Target, human histone acetyltransferase KAT6B: GSHMDPIPICSFCLGTKESNREKKPEELLSCADCGSSGHPSCLKFCPELTTNVKALRWQCIECKTCSACRVQGRNADNMLFCDSCDRGFHMECCDPPLSRMPKGMWICQVCRPKKK

Starting nanobody, numbered sequentially: EVQLVESGGGLVQPGGSLRLSCAASGFTISSDTMAWFRQAPGKEREGVSGINPDSGVTYYADSVKGRFTISSDNAKNTVYLQMNSLRPEDTAVYYCARGGRPLFNPLLARFYKYWGKGTLVTVSS

Predicted structure:
Amino acid sequence: GSHMDPIPICSFCLGTKESNREKKPEELLSCADCGSSGHPSCLKFCPELTTNVKALRWQCIECKTCSACRVQGRNADNMLFCDSCDRGFHMECCDPPLSRMPKGMWICQVCRPKKK
Amino acid sequence: EVQLVESGGGLVQPGGSLRLSCAASGFTISSDTMAWFRQAPGKEREGVSGINPDSGVTYYADSVKGRFTISSDNAKNTVYLQMNSLRPEDTAVYYCARGGRPLFNPLLARFYKYWGKGTLVTVSS
């Protein structure tokens, strides 16, 4: 589908790649759909998450679709975001399906090791 | 437990002003976006204004730009909405909301997890 070009300004601090909130250079992460951008520090992404997100077609929270069913659905408050890759999953689309929001860190089925 | 309590609603004539307050408890106002939404009878809840208290960046729906001002007082753990030049179409229940994650478009209600009970604003002659 179509997408907007990356916006070269952080939506959260209004800085560029040359100046984050600490006045230090920090490359922006940009939504593949709407082009909205933020510094990883403003998004509260740790370095490991940032590295993994850069390797993916990343969607911001507003554009995020479920990685299993590929739609946003009506109930966005039931969507989980993986702490390793930021993929979104509806609770019912998790493997195994979840009936409650996890407390703390959650790692999606794509990022978990699989064993035969 | 996270709670958001709105106050300051009431009956006001067109052209009048009101200041709404949202007192937060169970958390400290943080870098997460705080916002005001409203819902008129028979209509969907719509975004009015948002603020990132850490950076001070604010957002406004087009229908309220120039008339409404969002602000925060971190010492009082409170977010405000100053509403000037009120119109009958501003009549609604106004809700304070706290986002669970940083939002690029803070006026989309579906992405807010924490809500107050609302305060009624009636603009009528």
């Amino acid at each position: 589908g179509s997408h907007m070009d990356p916006i070269p300004i952080c939506s959260f601090c209004l800085g560029t790649k040359e100046s984050n909130r600490e006045k230090k250079p920090e490359e922006l992460l940009s939504c593949a759909d709407c082009g909205s951008s933020g510094h990883p520090s403003c998004l509260k992404f740790c370095p490991e998450l940032t590295t993994n997100v850069k390797a993916l077609r990343w969607q911001c929270i507003e554009c995020k679709t479920c990685s299993a069913c590929r739609v946003q659905g009506r109930n966005a408050d039931n969507m989980l975001f993986c702490d390793s890759c930021d993929r979104g999953f509806h609770m019912e689309c998790c493997d195994p399906p979840l009936s409650r929001m996890p407390k703390g860190m959650w790692i999606c089925q794509v990022c978990r090791p699989k064993k035969k | 437990e996270v709670q958001l309590v709105e106050s300051g609603g009431g009956l006001v004539q067109p052209g009048g002003s009101l200041r709404l307050s949202c007192a937060a408890s169970g958390f400290t106002i943080s870098s997460d976006t705080m916002a005001w939404f409203r819902q008129a009878p028979g209509k969907e809840r719509e975004g009015v204004s948002g603020i990132n208290p850490d950076s001070g960046v604010t957002y406004y729906a087009d229908s309220v730009k120039g008339r409404f001002t969002i602000s925060s007082d971190n010492a009082k753990n409170t977010v405000y909405l100053q509403m000037n030049s009120l119109r009958p179409e501003d009549t609604a229940v106004y809700y304070c909301a706290r986002g669970g994650r940083p939002l690029f478009n803070p006026l989309l209600a579906r992405f807010y997890k924490y809500w107050g009970k609302g305060t009624l604003v009636t603009v009528s002659s």

All structures and binding outcomes here are computational estimates, and none has been measured.

## Variant 1: D54E and N105G

Together, D54E and N105G are predicted to weaken binding. In the parent (the best design so far), CDR2 Asp54 forms a salt bridge with target Arg21, and CDR3 Asn105 makes a backbone hydrogen bond to target Glu62. The variant has no reliable pose. Glutamate's extra length or glycine's flexibility could be responsible.

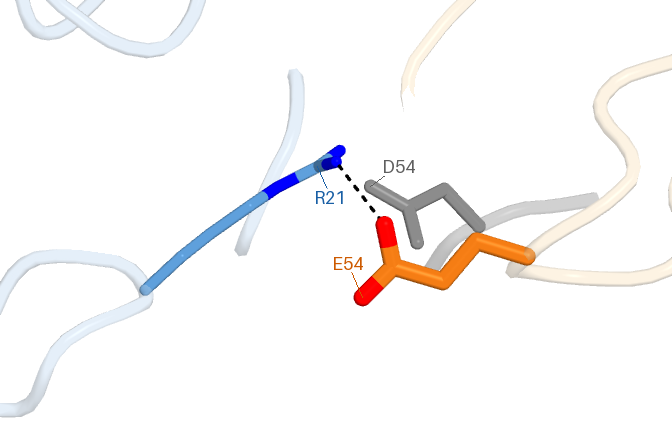
D54E near target Arg21, with the old side chain gray, the new one orange and target residues blue. Throughout, dashed lines are the polar contacts of just the one model drawn; the text follows the consensus of the predictions, so the two can differ.

## Variant 2: P102I

The swap P102I underperforms in silico. CDR3 Pro102 rests against target Phe12 and Leu43, whereas the isoleucine variant cannot be placed with confidence. Both residues are nonpolar, so proline's compact ring or its restraint on the backbone may be what matters.

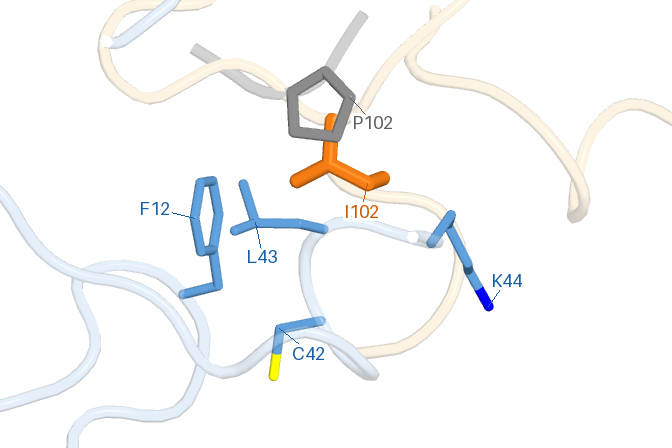
P102I with target Phe12, Cys42, Leu43 and Lys44.

## Variant 3: D54Q and F104Q

With D54Q and F104Q, the nanobody is a poorer predicted binder. CDR3 Phe104 nestles among target Ser11, Phe12, Ser36, Ser37, Leu43, Trp58 and Cys60. Glutamine puts a polar amide in place of that ring, and at binder position 54 it removes the charge facing target Arg21. No dependable pose emerges, and either loss could contribute.

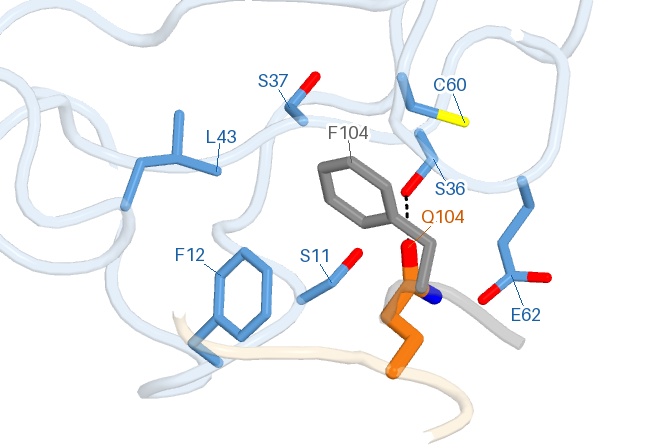
F104Q among target Ser11, Phe12, Ser36, Ser37, Leu43, Cys60 and Glu62.

## Variant 4: F111K

F111K is predicted to bind worse than the parent. CDR3 Phe111 lies against target Ile61 and Glu62. Lysine could in principle pair with that glutamate, but the model settles on no pose. The ring's broad face may cover Ile61 better.

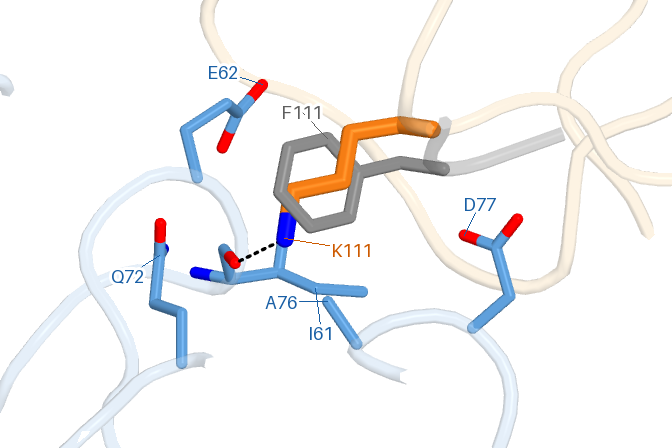
F111K with target Ile61, Glu62, Gln72, Ala76 and Asp77.

## Variant 5: I29F and P102G

The variant carrying I29F and P102G is expected to be a weaker binder. CDR1 Ile29 has no stable target contact, while glycine removes the Pro102 ring that meets target Phe12 and Leu43. Given variant 2, proline loss is the likelier cause, though the new pose is uncertain and I29F may contribute.

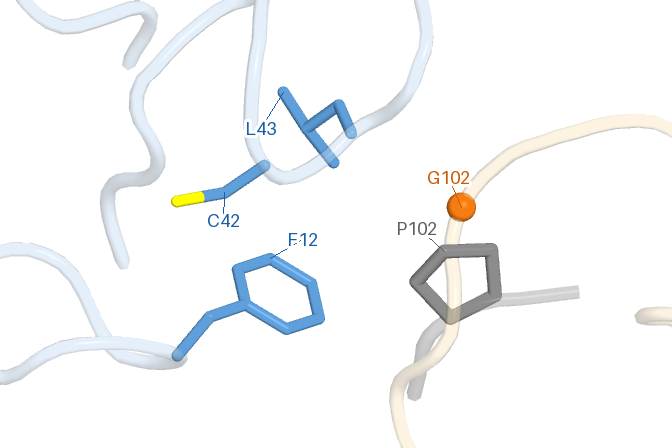
P102G beside target Phe12, Cys42 and Leu43.

## Variant 6: L103I

L103I underperforms in silico, so the starting design remains the parent. CDR3 Leu103 leans on target Ile61, and the variant has no trustworthy pose. Isoleucine is the same size but branches nearer the backbone, which this loop may accommodate poorly.

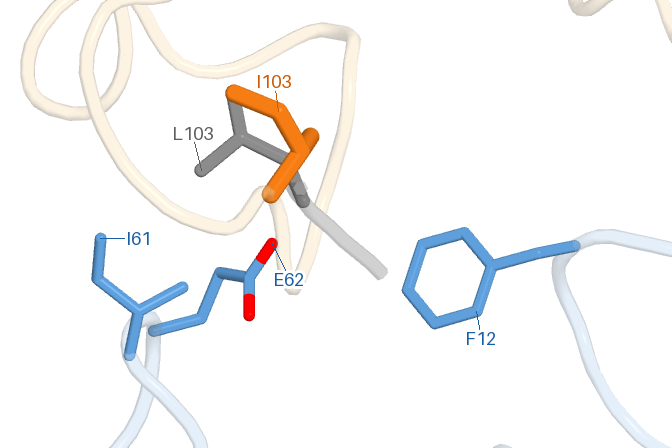
L103I laid onto the parent's pose, with target Phe12, Ile61 and Glu62.

## Variant 7: Y59F and G99A

Combining Y59F with G99A is predicted to strengthen binding, and both swaps carry forward. CDR2 Tyr59 only grazes target Ser11, and Phe59 has no lasting contact. CDR3 position 99 has none before or after. Contacts do not explain the gain. Alanine might stiffen the loop, but neither swap is tested alone.

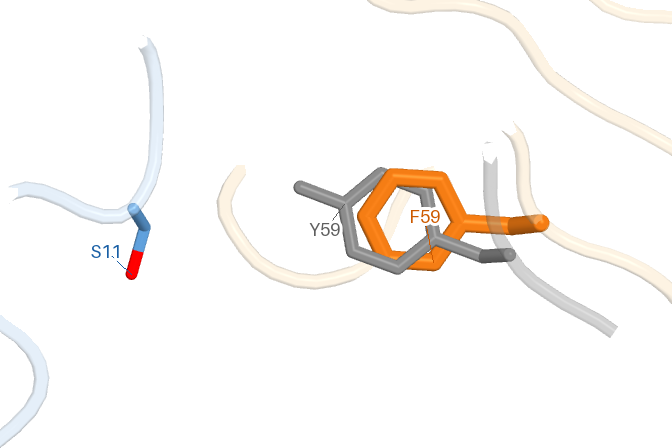
Y59F near target Ser11.

## Variant 8: N52Y

N52Y gives a far better predicted binder, which becomes the parent. CDR2 Asn52 just brushes target Ser11 and Phe12, whereas Tyr52 packs against Phe12. The larger aromatic side chain probably buries more of this target ring, which binder Pro102 and Phe104 also contact. As the only swap, N52Y accounts for the gain.

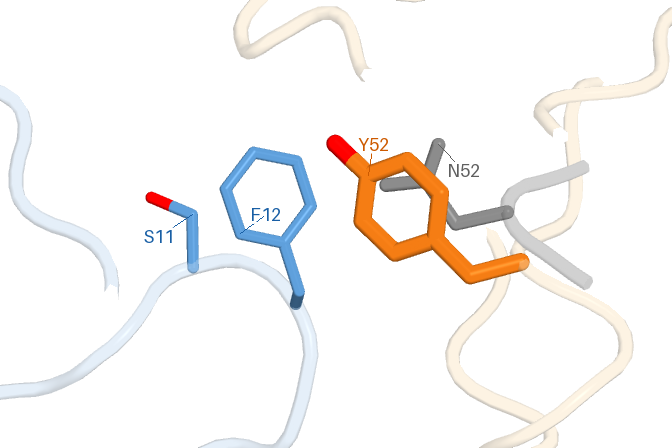
N52Y with target Ser11 and Phe12.

## Variant 9: S31W and Y52S

S31W with Y52S is predicted to bind much worse. CDR1 position 31 skims target Lys44 as either serine or tryptophan, so the added bulk finds little to hold. Binder Ser52 scarcely reaches target Phe12. Losing the tyrosine packing is the likely cause, consistent with variant 8, although a cost from S31W cannot be excluded.

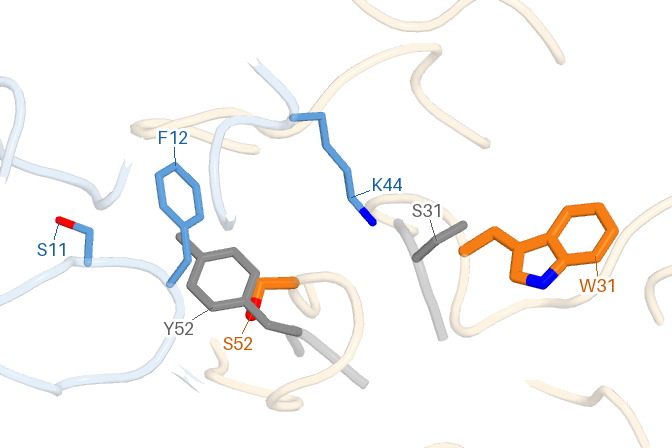
Y52S and S31W with target Ser11, Phe12 and Lys44.

## Variant 10: L108P and F111N

L108P and F111N leave predicted binding about the same, and the parent stays. In CDR3, Leu108 contacts target Glu62, but Pro108 has no steady partner. Binder Asn111 keeps the contact with target Ile61 and loses Glu62. This packing against Glu62 appears dispensable, and position 111 need not be aromatic here. The result in variant 4 may therefore reflect lysine's charge or the different parent.

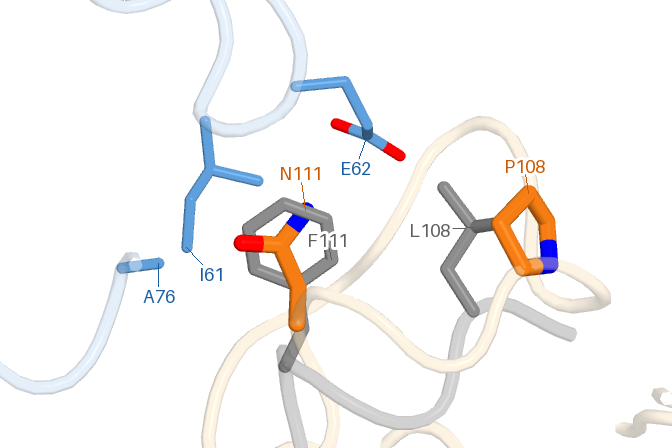
F111N and L108P with target Ile61, Glu62 and Ala76.

## Variant 11: G100E

G100E performs on a par with the parent in silico and is not kept. Neither glycine nor glutamate at this CDR3 position steadily engages the target. Nearby, binder Pro102 loses the contact it makes with target Lys44 in the parent, apparently at little net cost.

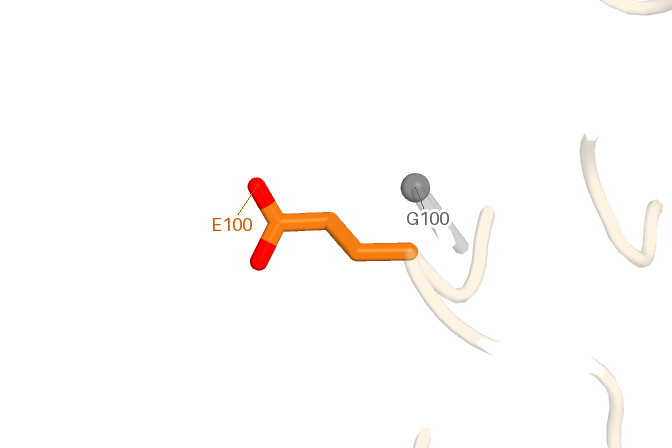
G100E, with no target residue close enough to draw.

## Variant 12: F104W and F111V

The pair F104W and F111V is predicted to weaken binding sharply. Binder Phe104 occupies the site lined by target Phe12, Trp58 and Cys60, and binder Phe111 covers target Ile61 and Glu62. The variant yields no credible pose. Because position 111 tolerates asparagine in variant 10, suspicion falls on tryptophan being too bulky, though valine may share the blame.

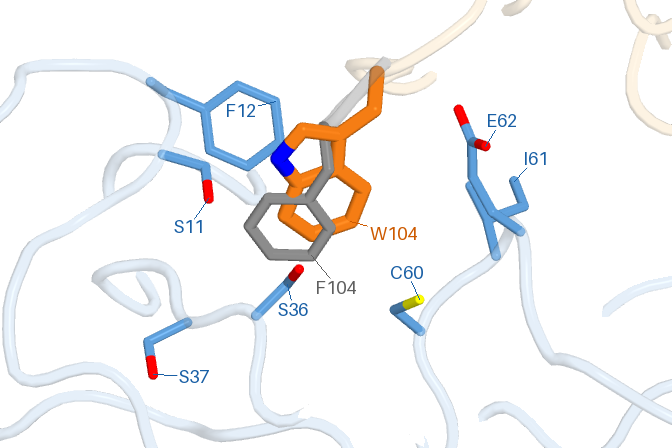
F104W among target Ser11, Phe12, Ser36, Ser37, Cys60, Ile61 and Glu62.

## Variant 13: Y52D and R101L

With Y52D and R101L, the design is expected to be a much weaker binder. CDR3 Arg101 lies against target Ile61 and forms a salt bridge with target Asp86, a pairing leucine cannot make. Binder Asp52 offers a charge where tyrosine offers target Phe12 a ring. The new pose is unresolved, and both swaps plausibly hurt.

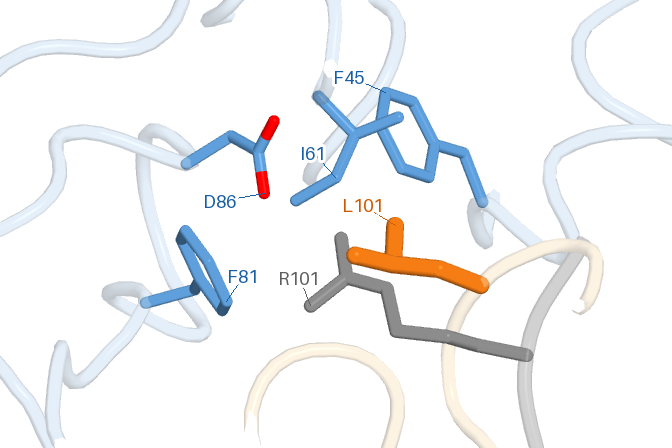
R101L with target Phe45, Ile61, Phe81 and Asp86.

## Variant 14: D32Y and G100E

D32Y plus G100E outperforms the parent in silico, and both swaps are kept. CDR1 Asp32 pairs with target Lys44 in the starting design but has no stable contact in this parent. Neither Tyr32 nor Glu100 gains one, and binder Leu103 loses its contact with target Ile61, so the contacts leave the gain unexplained. Since G100E alone is neutral on the same parent, D32Y appears to make the difference, alone or in concert with Glu100.

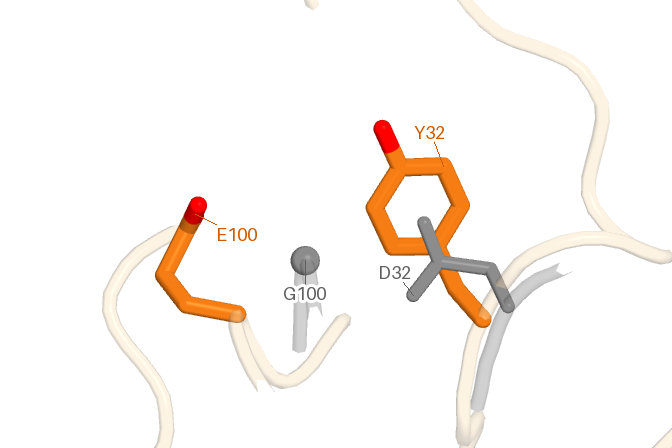
D32Y and G100E, with no target residue within drawing range.

## Variant 15: P102K and F104Y

P102K and F104Y make a far poorer predicted binder, and neither is kept. Binder Lys102 still reaches target Phe12 but loses proline's contacts with Leu43 and Lys44. Binder Tyr104 retains most of phenylalanine's contacts, including the backbone hydrogen bond to target Glu62, but loses target Trp58. Elsewhere, binder Leu103 regains target Ile61, while the salt bridge from binder Asp54 to target Arg21 disappears. A looser loop or a poorly accommodated hydroxyl may shift the interface.

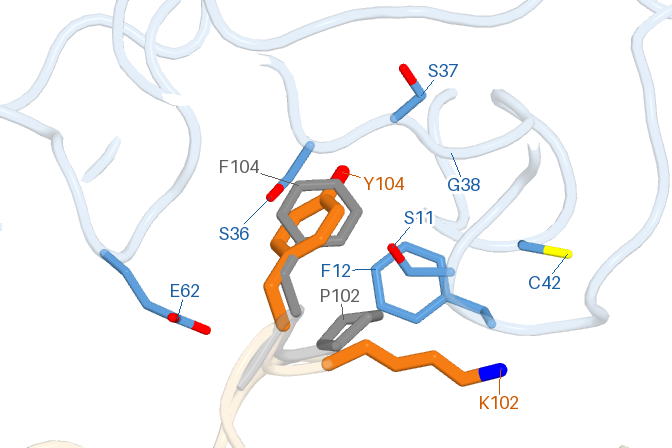
F104Y and P102K with target Ser11, Phe12, Ser36, Ser37, Gly38, Cys42 and Glu62.

## Final design

Variant 14 is the best overall. It carries D32Y, N52Y, Y59F, G99A and G100E and is predicted to bind far better than the start, with a confidently modelled interface.

Final sequence: EVQLVESGGGLVQPGGSLRLSCAASGFTISSYTMAWFRQAPGKEREGVSGIYPDSGVTFYADSVKGRFTISSDNAKNTVYLQMNSLRPEDTAVYYCARAERPLFNPLLARFYKYWGKGTLVTVSS

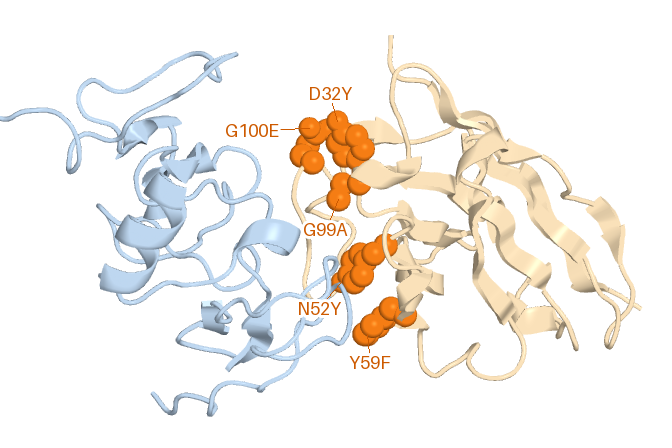
The final complex, with the target pale blue, the binder pale orange and side chains that differ from the start as orange spheres.

## What this target wants

The predictions favor nonpolar packing around target Phe12, supplied by binder Tyr52, Pro102 and Phe104. Tyrosine at 52 gives the clearest single gain, and variants with serine or aspartate there fare much worse. Every variant replacing Pro102 or Phe104 underperforms, even with another aromatic at 104, although only P102I is tested alone.

Around this core, the models favor complementary charges: binder Asp54 with target Arg21, and binder Arg101 with target Asp86, the arginine also lying against Ile61 and Phe81. Binder Ser55 hydrogen-bonds to the backbone of target Phe12, binder Val57 covers target Cys13 and Leu14, and binder Phe104 and Asn105 make backbone hydrogen bonds to target Glu62.

Binder positions 108 and 111 look more forgiving, and the pairs Phe59 with Ala99 and Tyr32 with Glu100 are favored without steady target contact. The predictions argue against lysine at 111 and isoleucine at 103 and, less directly, against disturbing the salt bridges. Above all, they favor keeping tyrosine at 52, proline at 102 and phenylalanine at 104.